# A helical minibinder against RuvA

The surface this binder covers on RuvA, a bacterial Holliday junction branch migration protein, is built from short strands, loops and helices, with exposed hydrophobic side chains among charged ones. The binder, 69 residues long, lays two helices across it.

Target sequence: MDMIAFLRGTVAESYPQRLILDVHGVGYEVIVPLSTFDRLNPLPGRELTLKTYLHVRENMQVLYGFATDAERDIFLLLIDRVSGIGPATAIAILGSLSVEQFKQAVVSGDVSGIARAKGVGKKTAERIVLELKDKVGLAPTREAQAQGSTSQAAGDAELA

Starting binder: SAAEEERREEQRLTMAYIAGRKAALRIVEEELSKEGDPELLEAAKDLVEEIFERIFYEALEEIKARYRQ

Structure prediction before any mutation:
Amino acid sequence: MDMIAFLRGTVAESYPQRLILDVHGVGYEVIVPLSTFDRLNPLPGRELTLKTYLHVRENMQVLYGFATDAERDIFLLLIDRVSGIGPATAIAILGSLSVEQFKQAVVSGDVSGIARAKGVGKKTAERIVLELKDKVGLAPTREAQAQGSTSQAAGDAELA
Amino acid sequence: SAAEEERREEQRLTMAYIAGRKAALRIVEEELSKEGDPELLEAAKDLVEEIFERIFYEALEEIKARYRQ
């Protein structure tokens, strides 16, 4: 469980890939994927809610923000499961690929597609595919597996 | 008021950044994907992003300087 799970407030300042969100008089600096920044359209004065992850370093704390739980989940999978991927690289991946595009690239083994993200080489993209294929949208939860005894198409629909 | 006008200029800048950058990337994708050179395509996209970020910060500083005085 994160100390700061979401923030709801008014955009005080907006910069490429980061913004300062005014939450009842407290300004939080939040770094977001570039594609998320574009979709949020965080004009100064606009109200929004971000799903967040607080990354703690020895001398610094950084908030990362996302439009949806799905974006944050992919971010966490990348930094937790793939060796050599930190927050900056995970933000770059989500800035280059939507959640759906990323899941499709991992499932189909599209190493080239993933490697287009800044800071991601072929070797790292291969590791992403290997480590995350079972985690990003293949076989559904236990409930969906019970359903699978009656329908094989249900598993494929999760990817679309 | 001056504060309201500065906010509107910053809103316009943010809007222009988002729209302009997306349009430039779309054009680069359309034109260079025909060439079959993925390294060139990615380099061009990186350049677009760098140009727009630089222009954003330059324009933002001009706005802030105007309202600081």
């Amino acid at each position: 469980m994160d100390m700061i799970a979401f923030l709801r407030g008014t955009v005080a300042e907006s910069y490429p890939q980061r913004l300062i969100l005014d939450v009842h008089g407290v300004g939080y600096e939040v770094i977001v994927p570039l594609s998320t920044f574009d979709r949020l359209n965080p004009l100064p004065g606009r109200e929004l809610t971000l799903k967040t992850y607080l990354h703690v370093r020895e001398n610094m704390q950084v908030l990362y923000g996302f439009a949806t739980d799905a974006e944050r989940d992919i971010f966490l999978l990348l930094i937790d499961r793939v060796s050599g991927i930190g927050p900056a690289t995970a933000i770059a991946i989500l800035g280059s690929l939507s959640v759906e595009q990323f899941k499709q690239a991992v499932v189909s083994g599209d190493v080239s597609g993933i490697a287009r993200a800044k800071g991601v080489g072929k070797k790292t993209a291969e590791r992403i595919v290997l480590e995350l294929k079972d985690k990003v949208g293949l076989a559904p939860t236990r409930e969906a597996q019970a359903q699978g005894s009656t329908s094989q198409a249900a598993g494929d629909a999760e990817l679309a | 008021s001056a504060a309201e006008e500065e906010r509107r200029e910053e809103q316009r800048l943010t809007m222009a950044y988002i729209a302009g950058r997306k349009a430039a990337l779309r054009i680069v994708e359309e034109e260079l994907s025909k060439e079959g050179d993925p390294e060139l395509l990615e380099a061009a996209k990186d350049l677009v992003e760098e140009i727009f970020e630089r222009i954003f910060y330059e324009a933002l500083e001009e706005i802030k300087a105007r309202y600081r005085q």

All structures and binding effects here are computed predictions, not measurements. Each variant is made from the best design so far, the parent, and compared with it.

## Around the target's Tyr15, Pro16 and Leu43

The tyrosine 57 to valine variant is predicted to bind the target far worse, and has no reliable pose. In the parent, this helix 2 ring lies against the target's Tyr15 and Pro16. Aromatic rings stack well on proline, and valine is probably too short to substitute.

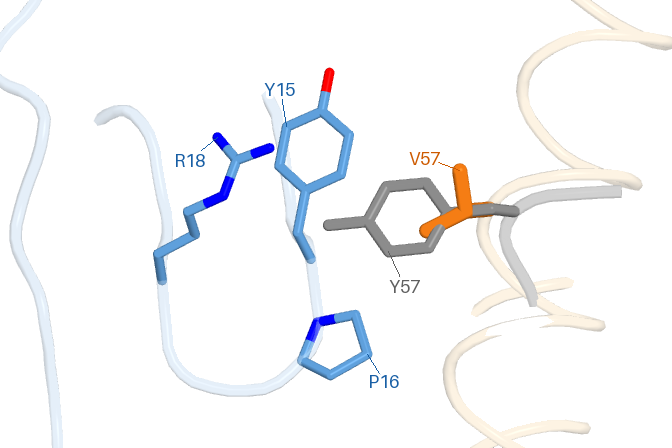
Tyrosine 57 to valine near the target's Tyr15, Pro16 and Arg18, with the old side chain gray, the new one orange and target residues blue. Here and below, any dashes link polar atoms that lie close in one sampled model; the text counts only contacts that most of the models share.

The model estimates that threonine 14 to asparagine greatly diminishes binding, leaving the binder without a settled position. Thr14, on helix 1, rests on the target's Leu43, and a polar amide is presumably a poor partner for leucine.

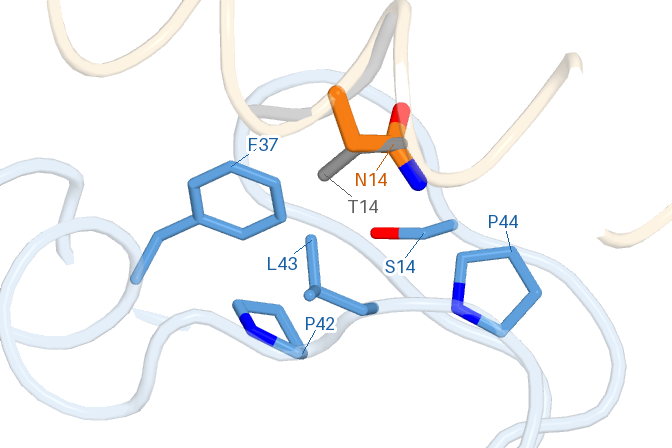
Threonine 14 to asparagine, overlaid on the parent's pose, near the target's Phe37 and Leu43.

With phenylalanine 56 changed to proline, predicted affinity falls far below the parent's, and no dependable complex emerges. The edit removes a ring from the target's Tyr15 and Pro16, and proline may also distort helix 2.

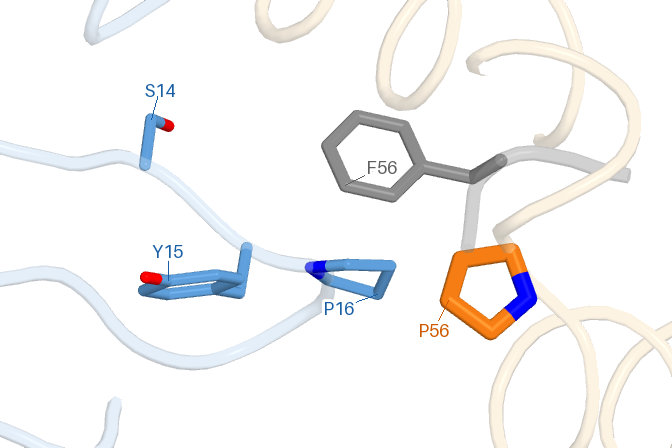
Phenylalanine 56 to proline, overlaid on the parent's pose, near the target's Tyr15 and Pro16.

Glutamate 10 to valine leaves a weaker predicted binder. Glu10 only grazes the target's Pro44, and valine makes no lasting contact. Helix 1 seems to shift: despite new contacts elsewhere, the binder loses Gln11's hydrogen bond to the target's Pro44 backbone, and its packing at Thr14 and Ile18 thins.

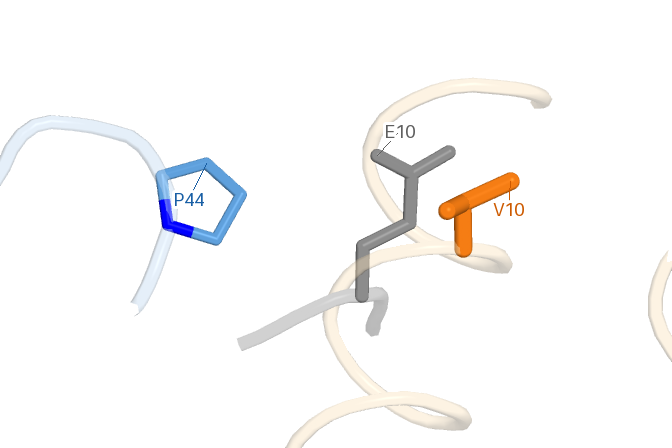
Glutamate 10 to valine near the target's Pro44.

## From the target's Leu34 and Asp38 to Arg116

Introducing proline 38 to glutamate and glutamate 49 to isoleucine together increases predicted affinity, and this variant becomes the parent. Where Glu49 merely brushed the target's Leu34, isoleucine settles against it, a natural hydrophobic pairing. Position 38 goes from no stable contact to skimming the target's Ser112, and the binder's Tyr57 gains a hydrogen bond to the target's Arg18. Neither edit can be credited alone.

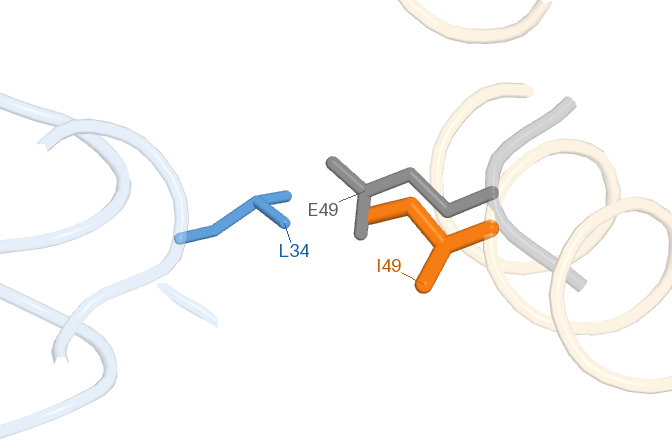
Glutamate 49 to isoleucine beside the target's Leu34.

According to the structural model, lysine 22 to glutamate with glutamate 53 to alanine sharply decreases binding, and the pose becomes uncertain. The first puts an acid where lysine lay against the target's Asp38; the second shortens a side chain resting on the target's Pro16. Either could be responsible.

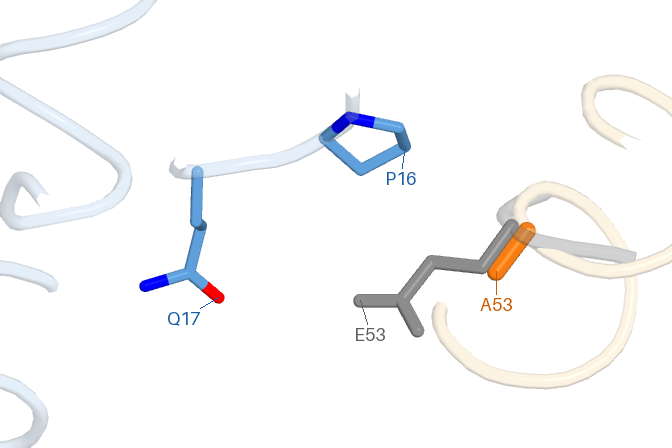
Glutamate 53 to alanine, overlaid on the parent's pose, near the target's Pro16 and Gln17.

The glutamate 53 to asparagine variant is expected to bind much worse, with no credible docking. Asparagine, like alanine, is shorter than glutamate and uncharged, so the reach to the target's Pro16, the charge, or both may matter.

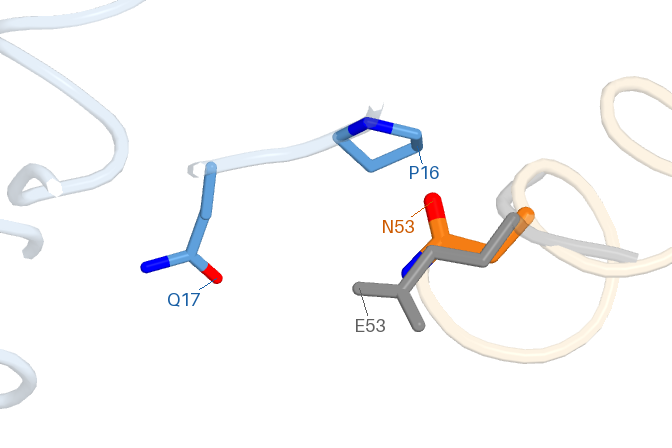
Glutamate 53 to asparagine, overlaid on the parent's pose, near the target's Pro16 and Gln17.

The model estimates that lysine 22 to asparagine severely diminishes binding, and it cannot place the binder reliably. Both replacements at this position remove a long, positive side chain from beside the target's Asp38, which suggests that the charge is useful.

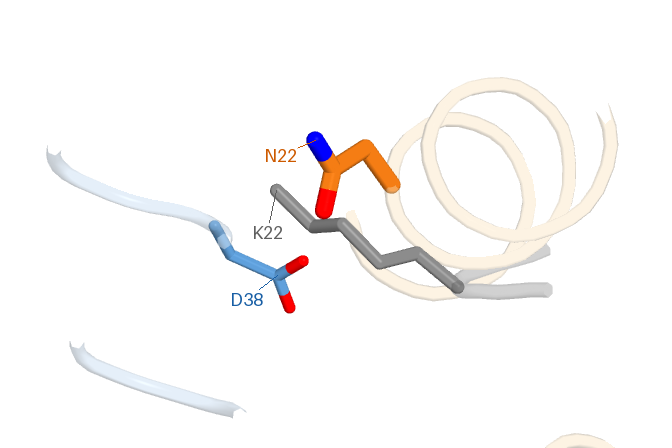
Lysine 22 to asparagine near the target's Asp38.

With glutamate 42 changed to glutamine, predicted affinity rises above the parent's, and the edit is carried forward. Both side chains lie against the target's Arg116, but glutamine adds a hydrogen bond to its backbone. An amide can donate such a bond where a carboxylate cannot, which may explain the gain.

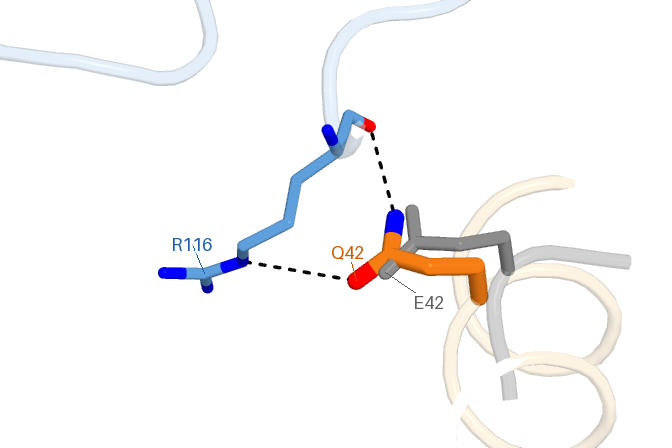
Glutamate 42 to glutamine beside the target's Arg116.

## The target's Leu43 patch and the interface rim

Lysine 64 to arginine leaves the binder weaker in the prediction. Lysine has no persistent contact, whereas arginine, from late in helix 2, forms a salt bridge with the target's Glu13 and a hydrogen bond to its Tyr15. These favorable-looking contacts do not explain the loss.

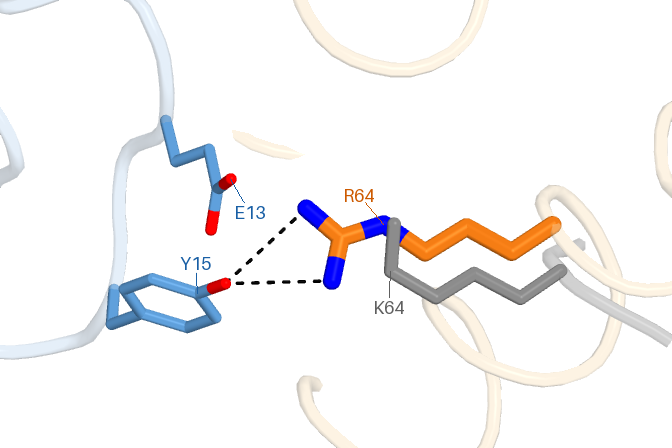
Lysine 64 to arginine near the target's Glu13 and Tyr15.

Introducing threonine 14 to valine increases computed affinity, giving a new parent. Valine keeps threonine's branched shape but swaps the hydroxyl for a methyl, and it touches the target's Phe37 as well as Leu43. Taken with the asparagine result, this suggests a site that prefers nonpolar side chains.

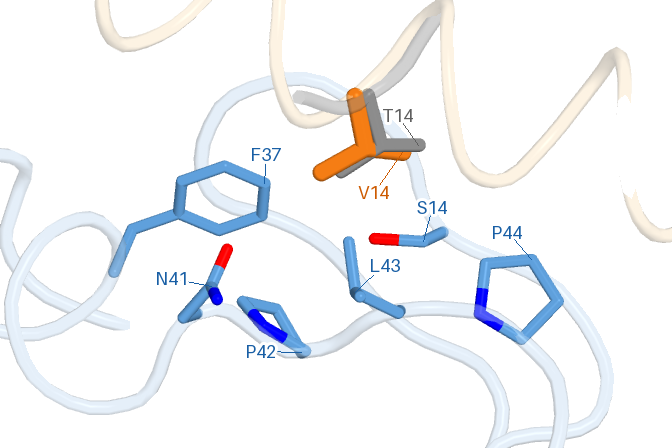
Threonine 14 to valine near the target's Phe37 and Leu43.

According to the structural model, methionine 15 to leucine leaves binding essentially unaffected, so methionine stays. Both lean on the target's Leu43, which apparently accepts either hydrophobic shape.

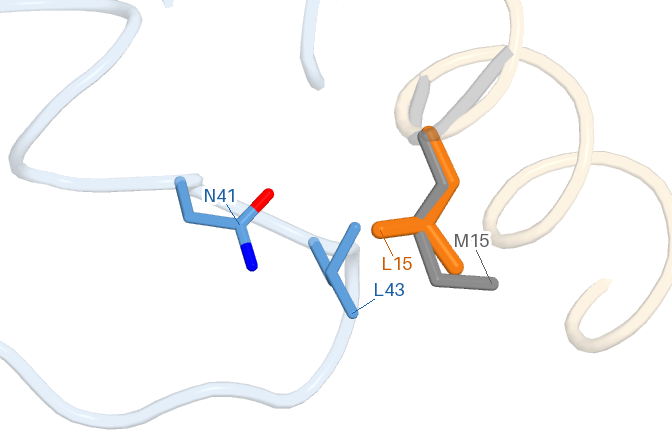
Methionine 15 to leucine near the target's Asn41 and Leu43.

The variant combining arginine 21 to leucine with phenylalanine 56 to tyrosine is predicted to bind far worse, and lacks a trustworthy pose. Arg21 lies on the target's Leu34 and forms a salt bridge with its Asp38, which leucine cannot do. Tyrosine adds a hydroxyl to the ring against the target's Tyr15 and Pro16. The two effects cannot be separated.

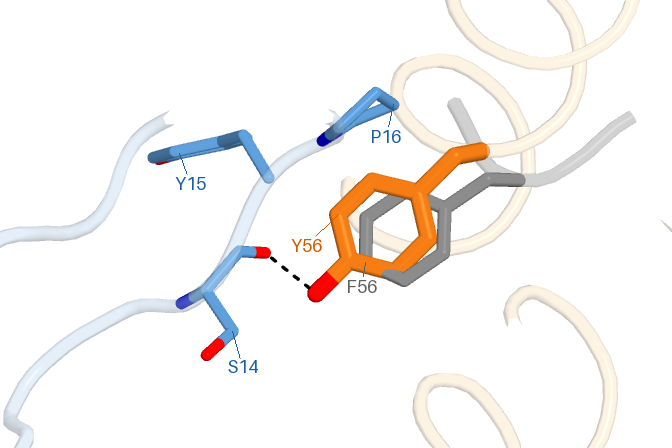
Phenylalanine 56 to tyrosine near the target's Ser14, Tyr15 and Pro16.

The model estimates that arginine 7 to lysine with glutamate 50 to glutamine makes little difference to binding, and neither is kept. Lysine covers the target's Pro44 as arginine does, and position 50 stays out of regular contact. A new salt bridge from the binder's Glu29 to the target's Arg116 brings no evident benefit.

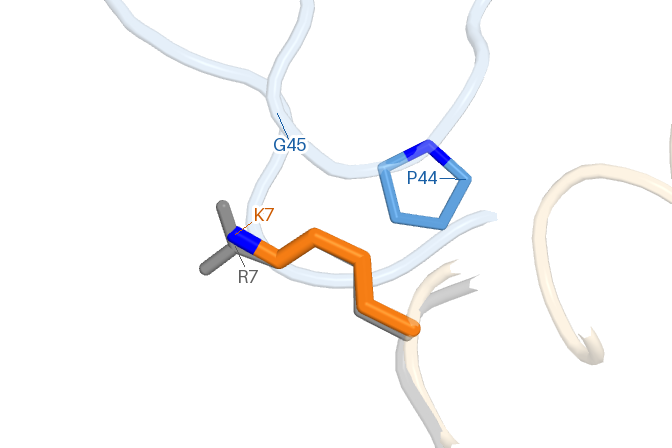
Arginine 7 to lysine near the target's Pro44 and Gly45.

## Around the target's Pro16, Phe37 and Lys118

With glutamate 50 to glutamine and phenylalanine 56 to glutamine, predicted affinity drops far below the parent's. Gln50 again has no steady partner. Gln56 keeps the target's Tyr15 and hydrogen-bonds to its Ser14 backbone, but leaves Pro16. Amid other rearrangements, the binder's Tyr17 also lets go of Pro16, and its Val14 loses the target's Phe37. The missing ring is the likelier cause, since Gln50 is tolerated in the preceding pair.

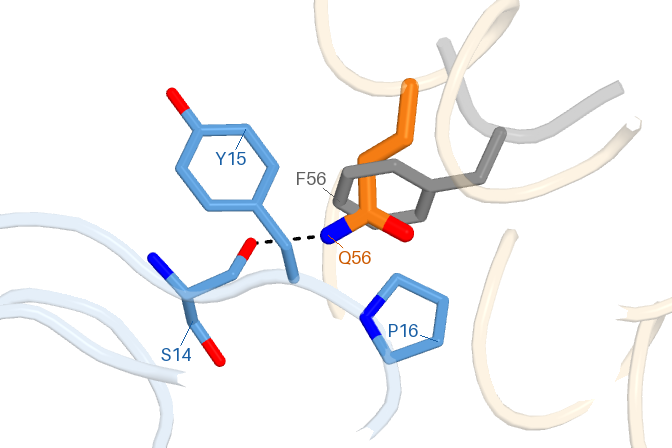
Phenylalanine 56 to glutamine near the target's Ser14, Tyr15 and Pro16.

Glutamate 50 to lysine leaves an about equally good predicted binder, and the parent stands. The lysine comes near the target's Lys118, but both are flexible, and water may screen the like charges.

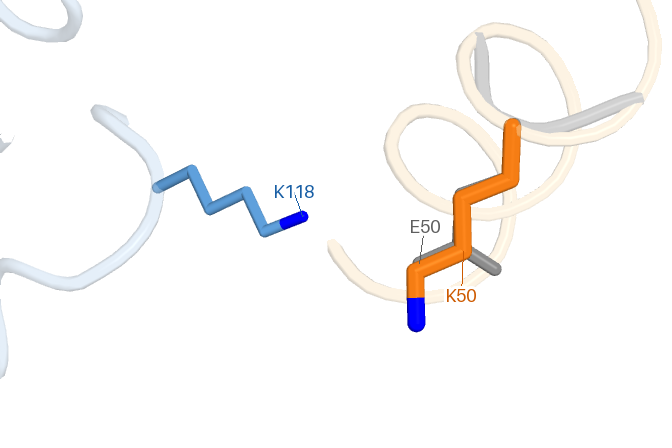
Glutamate 50 to lysine near the target's Lys118.

Introducing tyrosine 17 to phenylalanine decreases predicted affinity. Either ring, projecting from helix 1, sits against the target's Pro16 and Phe37. The hydroxyl seems to contribute, although the contacts do not show how.

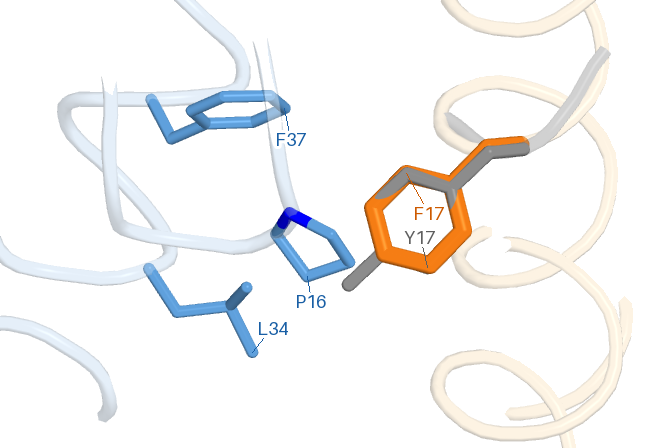
Tyrosine 17 to phenylalanine near the target's Pro16, Leu34 and Phe37.

According to the structural model, tyrosine 17 to isoleucine decreases binding. Isoleucine holds neither Pro16 nor Phe37 of the target, probably for lack of reach. The binder's Phe56 picks up the target's Ser14 and Phe37, while its Val14 loses Phe37.

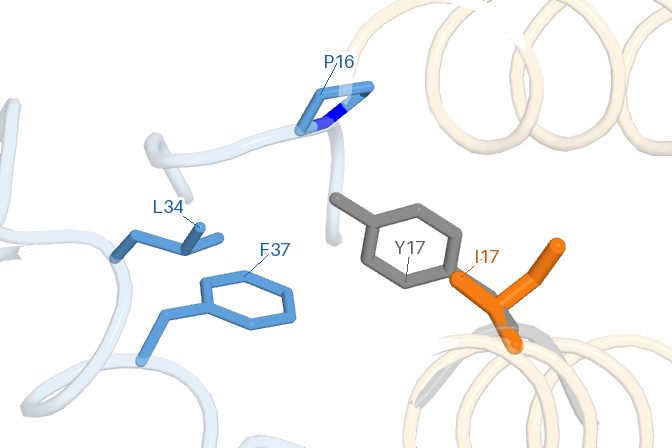
Tyrosine 17 to isoleucine near the target's Pro16, Leu34 and Phe37.

The phenylalanine 56 to isoleucine variant is predicted to bind much worse. Isoleucine retains the target's Pro16 but not Tyr15, and the binder's Val14 comes off the target's Phe37. New contacts from the binder's Glu61 and Lys64 to Tyr15 do not compensate. Hydrophobicity alone seems insufficient here without a flat ring.

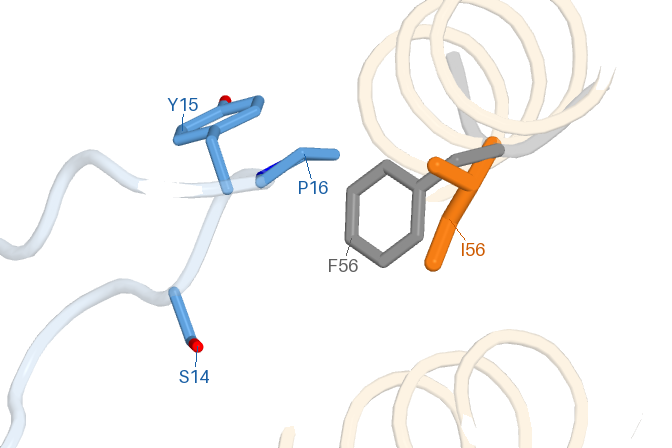
Phenylalanine 56 to isoleucine near the target's Ser14, Tyr15 and Pro16.

## What the RuvA surface asks of a binder

The best design carries threonine 14 to valine, proline 38 to glutamate, glutamate 42 to glutamine and glutamate 49 to isoleucine. It is predicted to bind far better than the start, with a confidently modelled interface.

Final binder: SAAEEERREEQRLVMAYIAGRKAALRIVEEELSKEGDEELLQAAKDLVIEIFERIFYEALEEIKARYRQ

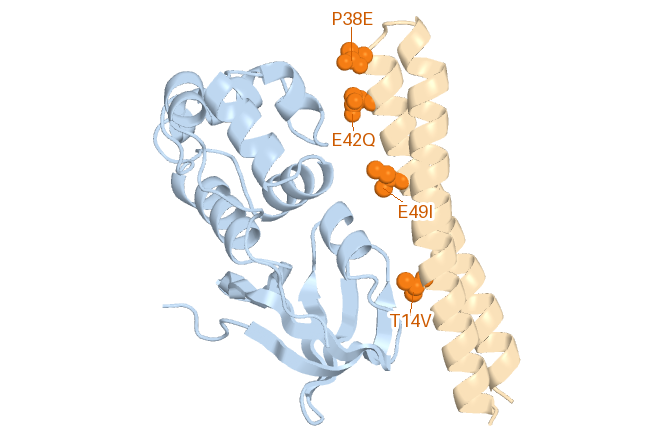
The whole final complex, with the target pale blue, the binder pale orange and side chains that differ from the start as orange spheres.

The predictions favor aromatic rings around the target's Pro16: binder Tyr17, which also meets Phe37, and Phe56 and Tyr57, which also meet Tyr15, with Glu53 alongside. They favor nonpolar side chains nearby, namely valine at 14 and methionine or leucine at 15 against the target's Leu43. Isoleucine at 49 suits the target's Leu34, though it is tested only in a pair.

Near the target's Asp38, the predictions favor keeping the binder's Arg21, whose salt bridge persists, and Lys22, although its contact is absent from the final model. At the target's Arg116 they favor glutamine at 42, and the binder's Glu38 adds a salt bridge in the final complex. Binder positions 7 and 50 appear tolerant.

The changes to avoid, by these predictions, are trading the rings for smaller side chains, dropping Tyr17's hydroxyl, and putting asparagine at 14, 22 or 53. Valine at 10 and arginine at 64 are also disfavored, so even rim edits that add contacts can lower predicted binding.